# Side-chain swaps in a nanobody against a DUF2914 protein

The target is a bacterial DUF2914 domain-containing protein.

Target sequence: MSCTRVGLADTEKNTLKLVHAVMCEEIENYLPVYPAVVFSIAQEKIICFTTFDPVPETMDIFHKWYKRDHLVSLAKLTLKPPKWSSFSSMQLRNLDKGPWRVDIENADGLILKTLRFSISD

Starting nanobody, numbered sequentially along the chain: QLQLVESGGGLVQAGGSLRLSCTASGSISSMGWFRQGPGKEREFVAYIDVSTGTTYYADSVKGRFTISRDNAKNTLYLQMNSLKSEDTAVYYCAANYIIKSATSQVWGKGTRVTVSS

Predicted structure:
Amino acid sequence: MSCTRVGLADTEKNTLKLVHAVMCEEIENYLPVYPAVVFSIAQEKIICFTTFDPVPETMDIFHKWYKRDHLVSLAKLTLKPPKWSSFSSMQLRNLDKGPWRVDIENADGLILKTLRFSISD
Amino acid sequence: QLQLVESGGGLVQAGGSLRLSCTASGSISSMGWFRQGPGKEREFVAYIDVSTGTTYYADSVKGRFTISRDNAKNTLYLQMNSLKSEDTAVYYCAANYIIKSATSQVWGKGTRVTVSS
């Protein structure tokens, strides 16, 4: 008697999926507000907001913040099933003007999305 | 308020060692060290995940620098060995604080390390 696996088609329903990603100025009622791609250096902080749906199991993802391709912040965020929103933020300093990106990565280092933005006067 | 206080910077000859420390309070998911050398952009040095103890290093410091943490004191350390002139920089402690389902990064004011030849 052999143990043969069946049901390969059943795996598509539980794959981690990023469904919303945005850079924004504030969080209100657990939602991003004032999304933008250019931010004032006068801001206290800038936020990267992400929503995953589905989340198949408790797992980690990362927001990696880069200025001119140099890593500035590595934020780990723990997701929980079945759907999860979370965010990371970065305190701004006078030397932070210029081009930025946030790479959103899974635990294996796969980039799921890149958000590009800039900080100016 | 959440505050980070760095210490341990100073002048050291090439090949020497320094140990940096950073004290933080609050609920922390990860902590790390960054640096900014003369005329250069701020760059990542090392990070530690508080819950797992997993460490991450920039390629330029692997094998020479060791990040560690004393969980009881919420104190982060950076042991820097085999220092080179290229390691001259202001070193910043950073922490990712847990606030509900989110994190917020905060930085210290920095501590200067000068490596003389």

All structures and effects of swaps are computational predictions, not measurements.

## 1. Asn96Glu and Ala102Ile

The predicted verdict on Asn96Glu with Ala102Ile is essentially unchanged binding. Glu96 lies against target Ala75, as asparagine does. The larger Ile102 keeps target Phe87 and reaches Tyr30. Elsewhere, binder Arg42 gains contacts while binder Gln105 loses its backbone hydrogen bond to target Ser89, so gains and losses may cancel. The starting design remains the template, the best design so far.

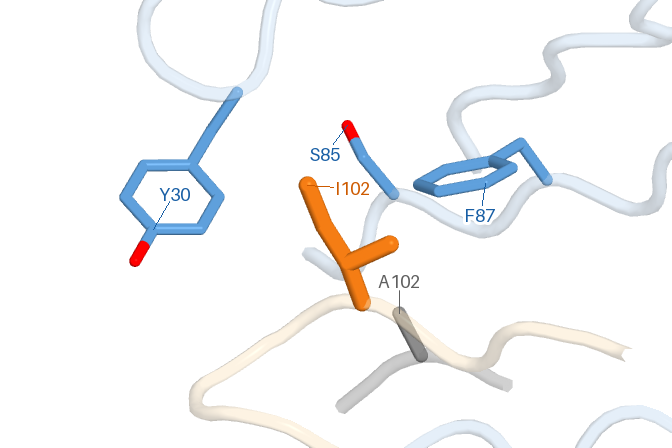
Ala102Ile near target Tyr30, Ser85 and Phe87, overlaid in the variant's pose, with the old side chain gray, the new orange and the target blue. Only one of the repeated predictions is pictured each time, with dashes for its possible hydrogen bonds; the text follows the consensus of the predictions, so the two can differ.

## 2. Ser101Asp and Ala102Lys

One would expect the Ser101Asp/Ala102Lys variant to bind more weakly than the template. The original residues rest on target Trp84 and Phe87, respectively, whereas the variant cannot be placed reliably. Charged groups may be poor partners for this aromatic surface.

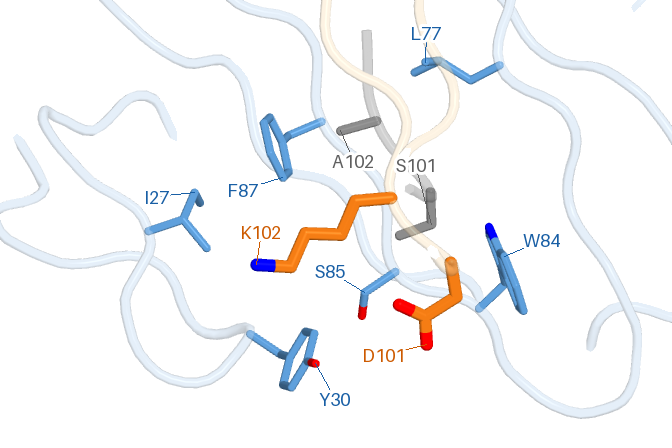
Ser101Asp and Ala102Lys with target Tyr30, Trp84 and Phe87.

## 3. Asp49Thr and Ser101Gly

Following Asp49Thr and Ser101Gly, the nanobody is predicted to bind less tightly. Threonine lacks the charge for Asp49's salt bridge to target Lys76, and glycine removes the side chain that meets target Trp84. Either loss could matter, but the variant's pose is uncertain.

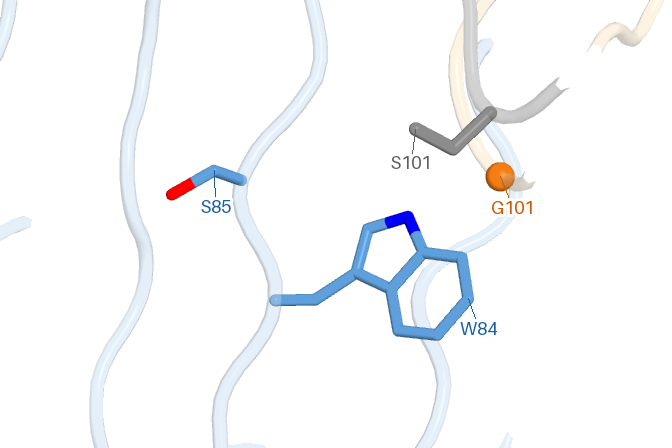
Ser101Gly beside target Trp84 and Ser85.

## 4. Lys100Gly and Ser101Arg

For Lys100Gly with Ser101Arg, the computed verdict is improved binding. Gly100 gives up only a glancing contact with target Tyr30. Where serine meets only target Trp84, Arg101 spans Tyr30, Trp84 and Ser86, hydrogen-bonds to the Ser85 backbone and pairs its own backbone with that of Phe87. Its long chain and flat end plausibly suit the aromatic rings, although Gly100 may also contribute. This variant becomes the template.

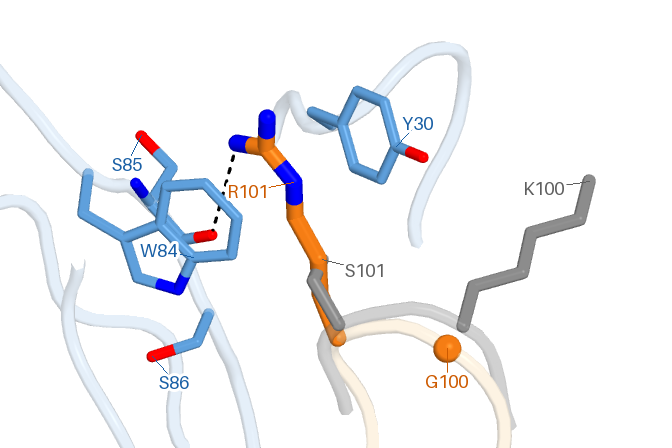
Lys100Gly and Ser101Arg with target Tyr30, Trp84, Ser85 and Ser86.

## 5. Ala102Leu

The Ala102Leu variant is expected to bind far more tightly than the template. Leucine keeps alanine's contact with target Phe87 and extends to Ser88, while binder Arg101 now also lies against that phenylalanine. The gain belongs to this single swap, probably because the larger nonpolar side chain covers more of the target strand. Leu102 is carried forward.

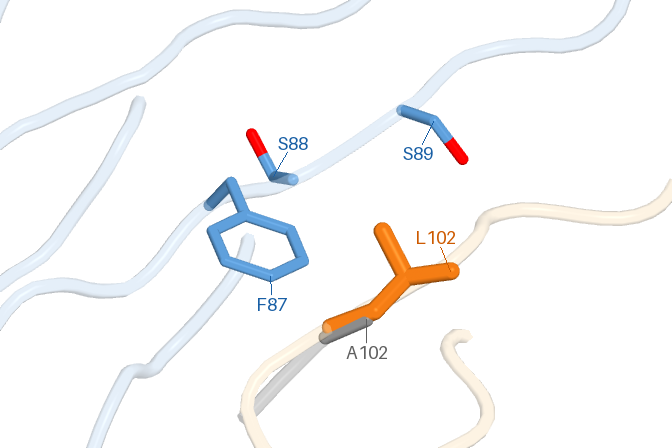
Ala102Leu along target Phe87, Ser88 and Ser89.

## 6. Ser104Gly and Gln105Glu

After Ser104Gly and Gln105Glu, predicted binding is much weaker. In the template, Ser104 hydrogen-bonds to target Ser89, and Gln105 links two target strands through hydrogen bonds to Val72, Ser73 and Ser89. The variant has no dependable pose, but removing a hydroxyl and replacing a neutral amide with a charge could undo this network.

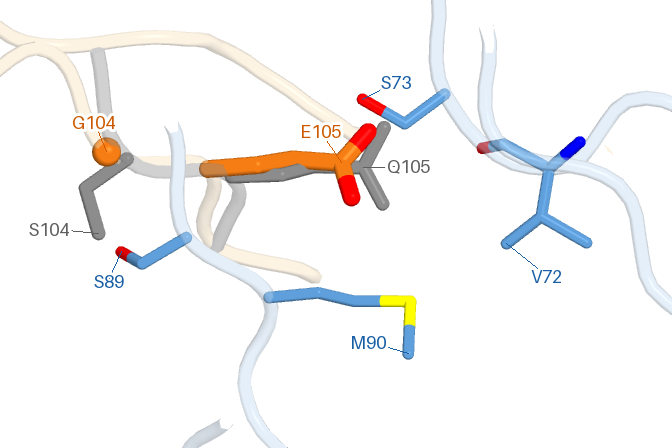
Ser104Gly and Gln105Glu on the template's pose, with target Val72, Ser73, Ser89 and Met90.

## 7. Ser51Trp and Gln105Ser

The modelled verdict on Ser51Trp with Gln105Ser is greatly reduced binding. A bulky ring replaces the serine that hydrogen-bonds to target Lys76, and Ser105 is probably too short to reproduce glutamine's bonds to target Val72 and Ser73. With the variant's placement unresolved, both explanations are tentative.

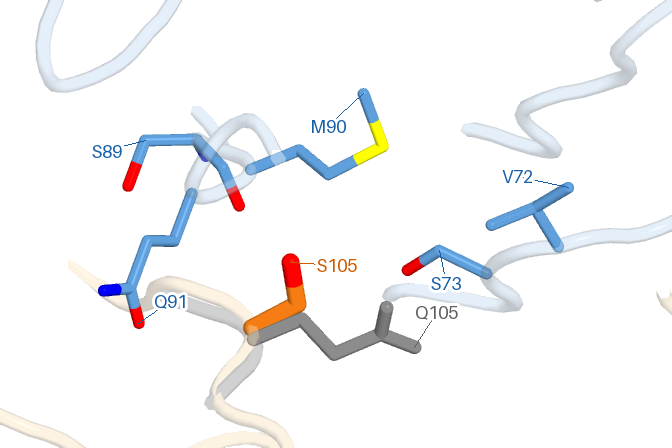
Gln105Ser on the template's pose, near target Val72, Ser73 and Ser89.

## 8. Arg101Met and Leu102Lys

One would expect the Arg101Met/Leu102Lys variant to bind far more weakly than the template. Methionine lacks arginine's flat, hydrogen-bonding end, and lysine brings a charge to where leucine covers target Phe87 and Ser88. No reliable complex emerges. Lys102 also features in step 2, though again alongside another swap.

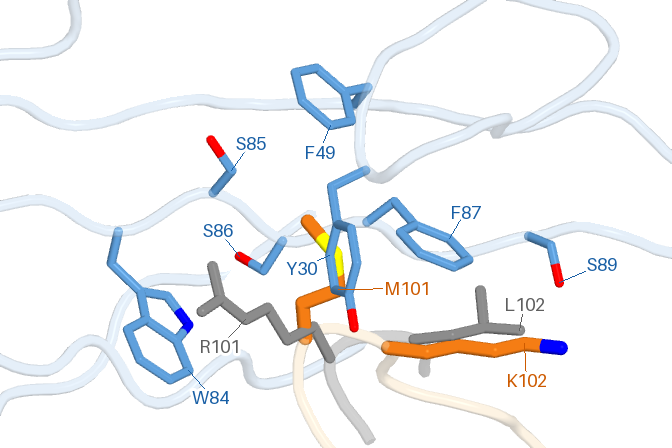
Arg101Met and Leu102Lys amid target Tyr30, Trp84, Ser86 and Phe87.

## 9. Ser30Ile and Arg101His

Following Ser30Ile and Arg101His, the nanobody is predicted to bind more tightly. Ser30 only grazes target Leu74, whereas Ile30 settles against both Leu74 and Lys76. His101 loses target Ser86 but keeps arginine's aromatic partners and its hydrogen bonds to the target backbone. The added nonpolar contact and the compact ring may both help, and both swaps enter the template.

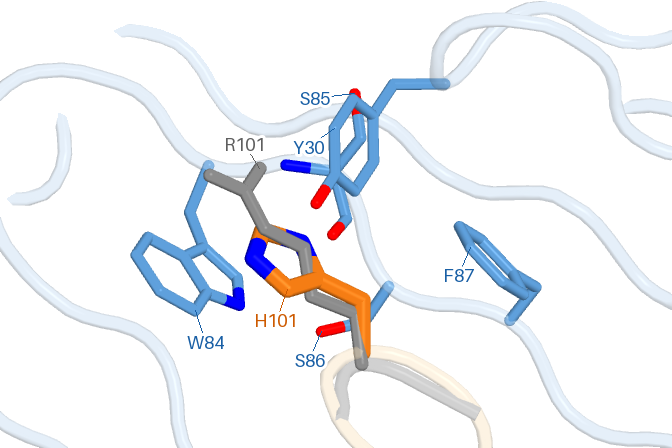
Arg101His with target Tyr30 and Trp84 through Phe87.

## 10. Asn96Thr and Gln105Glu

For Asn96Thr with Gln105Glu, the predicted verdict is sharply reduced binding. Thr96 loses asparagine's hydrogen bond to the target Leu74 backbone. Glu105 still bonds to target Ser73 but no longer to Val72 or Ser89, and binder Phe34 and Trp107 lose their hold on target Val72. Unlike glutamine, a charged glutamate side chain cannot donate a hydrogen bond, which may explain part of the loss.

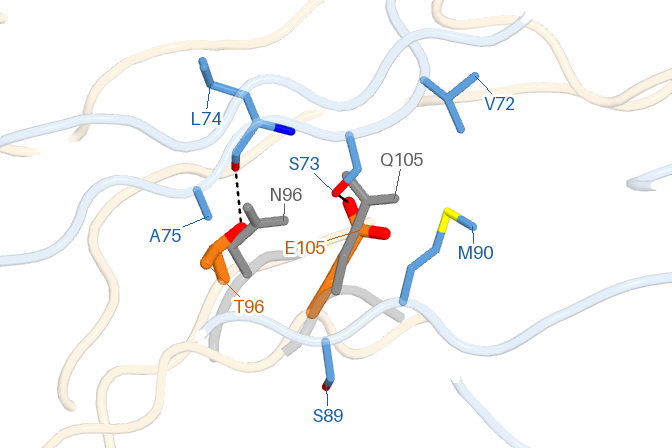
Asn96Thr and Gln105Glu with target Val72 through Ala75, Ser89 and Met90.

## 11. Ser29Thr and His101Pro

The Ser29Thr/His101Pro variant is expected to bind much more weakly than the template. Pro101 still meets target Tyr30 and Trp84, but the hydrogen bonds to Ser85 and Phe87 disappear and the pose shifts. Proline's constrained backbone, which has no amide hydrogen, probably pairs poorly with the strand. Thr29 loses a marginal contact with target Lys76.

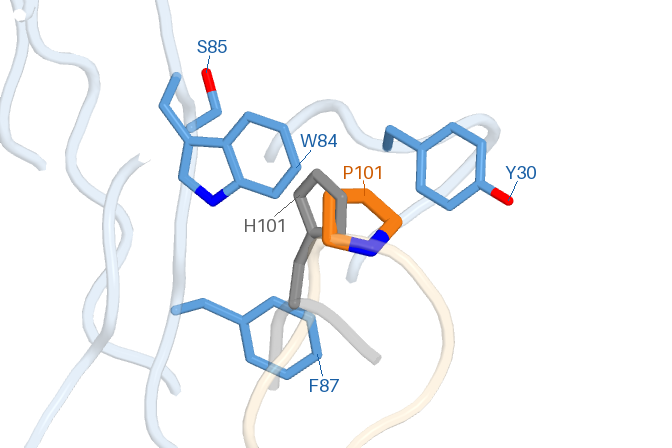
His101Pro beside target Tyr30, Trp84, Ser85 and Phe87.

## 12. Ser29Thr and Ser104Gly

With Ser29Thr and Ser104Gly, the nanobody is modelled to bind far less tightly. It adopts a different pose, in which Gly104 lacks the hydrogen bond to target Ser89 and merely brushes Leu77 and Phe87, while Thr29 has no stable partner. The Ser104 hydroxyl may help hold the binding loop in register.

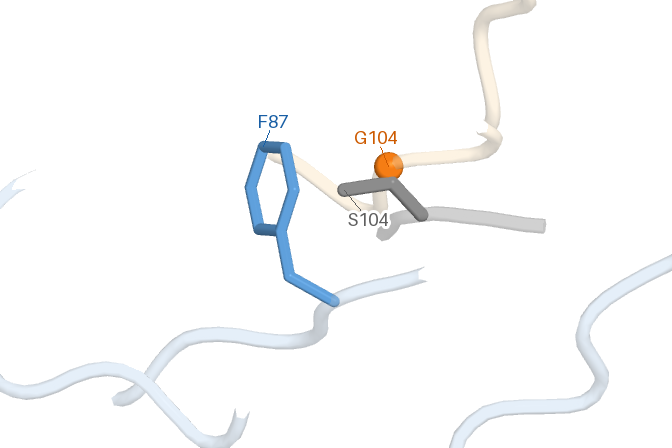
Ser104Gly near target Phe87, overlaid in the variant's pose.

## 13. Asp49Thr and Gln105Glu

The computed verdict on Asp49Thr with Gln105Glu is greatly reduced binding. The swaps remove the charge that pairs with target Lys76 and the amide that sits by target Val72 and Ser73. Two polar anchors may fail together, although the modelled complex is too uncertain to show this.

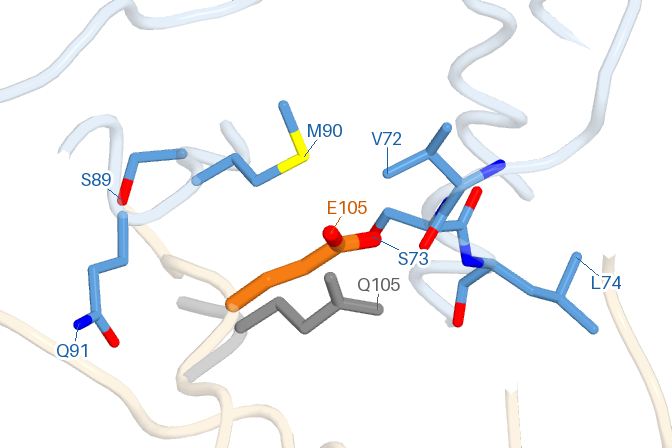
Gln105Glu on the template's pose, near target Val72, Ser73, Leu74 and Ser89.

## 14. Ser104Gly and Gln105Glu

One would expect Ser104Gly with Gln105Glu, now on the template carrying Ile30 and His101, to weaken binding greatly. As in step 6, the variant cannot be positioned with confidence. The newer residues apparently do not compensate for disturbing the bonds to target Val72, Ser73 and Ser89.

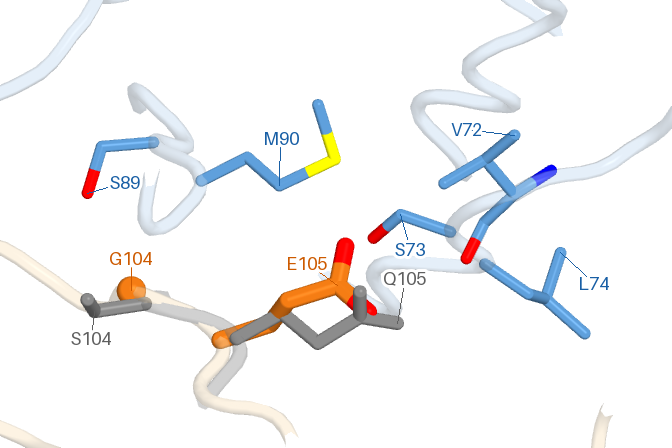
Ser104Gly and Gln105Glu on the template's pose, with target Val72 through Leu74, Ser89 and Met90.

## 15. Ser29Thr and His101Arg

Following Ser29Thr and His101Arg, predicted binding is far weaker. The pose shifts, taking residue 101 from the aromatic patch to target Met90, Gln91 and Arg93. There arginine forms a salt bridge with target Asp96 but lies near the like charge of Arg93, and binder Ser104 loses its bond to target Ser89. Arg101 is compatible with earlier templates, so Thr29, which leaves target Lys76, or the combination with Ile30 may be responsible.

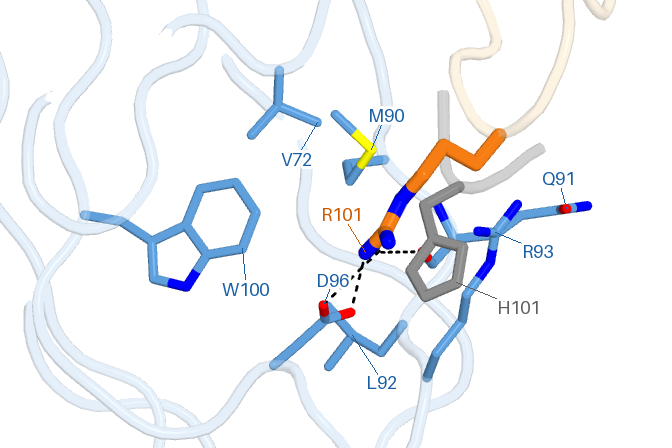
His101Arg overlaid in the variant's pose, with target Met90, Gln91, Arg93 and Asp96.

## 16. Ser29Thr and Asp49Thr

For Ser29Thr with Asp49Thr, the modelled verdict is much reduced binding. Thr29 skims target Lys76 as serine does, while Thr49 loses the salt bridge to that lysine and finds no replacement. The missing charge pair is the likelier cause, although every variant containing Thr29 fares poorly.

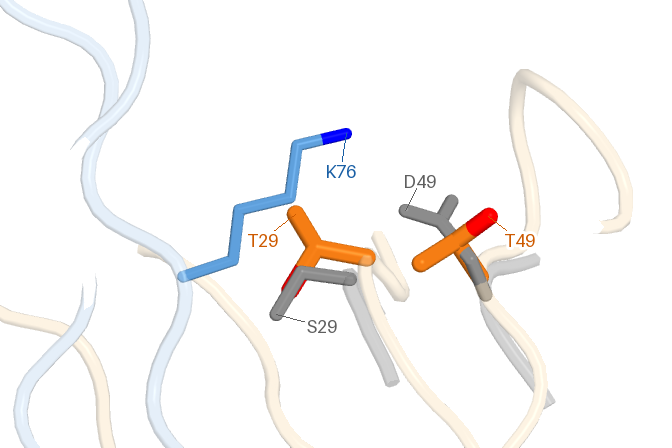
Ser29Thr and Asp49Thr around target Lys76.

## 17. Ile30Gly

The Ile30Gly variant is expected to bind far more weakly than the template. Glycine gives up the contacts with target Leu74 and Lys76, and binder Gln105 loses its bond to the target Val72 backbone. This lone swap supports a role for nonpolar bulk at position 30, though glycine's flexibility may add to the cost.

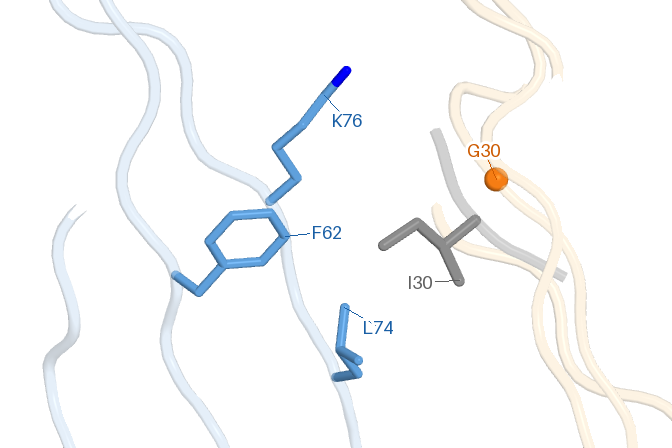
Ile30Gly with target Phe62, Leu74 and Lys76.

## 18. His101Gly

After His101Gly, the nanobody is predicted to bind much less tightly. Histidine's contacts with target Tyr30, Trp84 and Phe87 vanish along with its hydrogen bonds, leaving a faint touch on Ser85. Binder Leu102 and Thr103 also lose contacts, suggesting that the ring helps seat the neighboring stretch of loop.

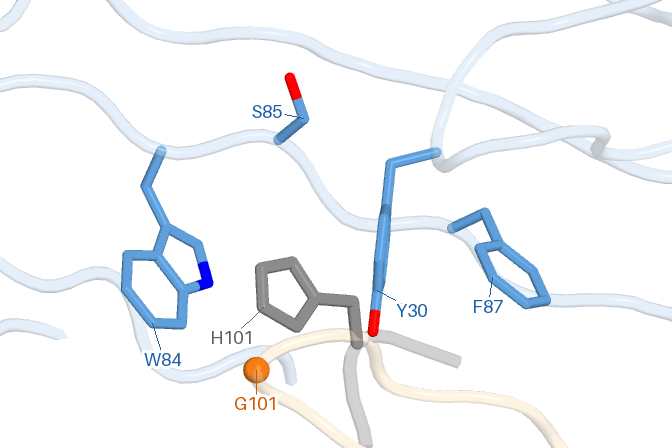
His101Gly beside target Tyr30, Trp84, Ser85 and Phe87.

## 19. Ile30Leu and Leu102Ile

The predicted verdict on Ile30Leu with Leu102Ile is greatly reduced binding. Leu30 keeps target Leu74 and Lys76 and adds Ala75, while Ile102 retains target Phe87 but loses Ser88. Binder Gln105 and Trp107 both lose contacts with target Val72. Side-chain branching may matter, but these modest changes do not fully explain so large a drop.

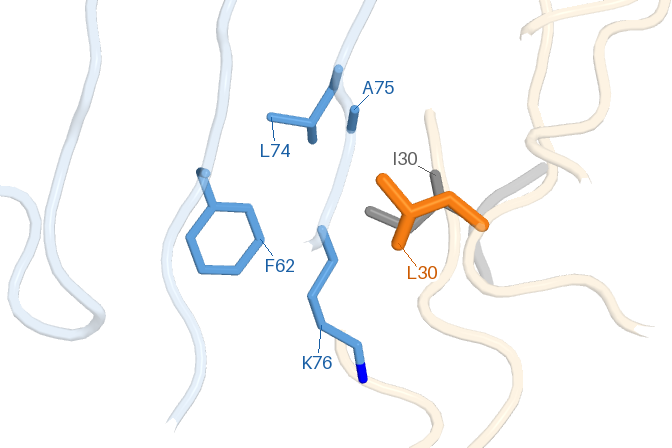
Ile30Leu with target Phe62, Leu74, Ala75 and Lys76.

## What the target asks of a binder

The best design is the template from step 9, which carries Ser30Ile, Lys100Gly, Ser101His and Ala102Leu and is predicted to bind far more tightly than the starting nanobody.

Final sequence: QLQLVESGGGLVQAGGSLRLSCTASGSISIMGWFRQGPGKEREFVAYIDVSTGTTYYADSVKGRFTISRDNAKNTLYLQMNSLKSEDTAVYYCAANYIIGHLTSQVWGKGTRVTVSS

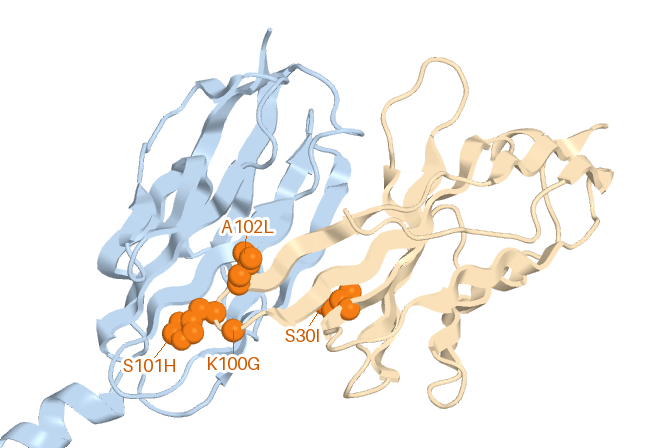
The final complex, with the target pale blue, the binder pale orange and side chains that differ from the start as orange spheres.

The predictions favor a binder whose residues 101 to 105 run along the target strand from Trp84 to Ser89, pairing backbones through His101, Thr103 and Gln105. Position 101 does best with a flat, hydrogen-bonding side chain against the target's aromatic patch: histidine or, in some contexts, arginine. Position 102 favors leucine over target Phe87 and Ser88. A hydroxyl at 104 and a neutral amide at 105 appear worth keeping, although the evidence comes from paired swaps.

On the target strand from Leu71 to Lys76, the favored design places Ile30 against Leu74 and Lys76, and offers that lysine a negative charge from Asp49 and a hydrogen bond from Ser51. Binder Asn96 bonds to the strand's backbone, and the binder's untested aromatics Phe34, Phe44, Tyr47 and Trp107 cover its nonpolar side chains.

The predictions argue most directly against glycine at binder position 30 or 101. Paired swaps also caution against proline at 101, lysine at 102, glycine at 104, glutamate or serine at 105, and threonine at 29 or 49. Even exchanging isoleucine and leucine between positions 30 and 102 is disfavored, which suggests that shape matters here as well as nonpolar character.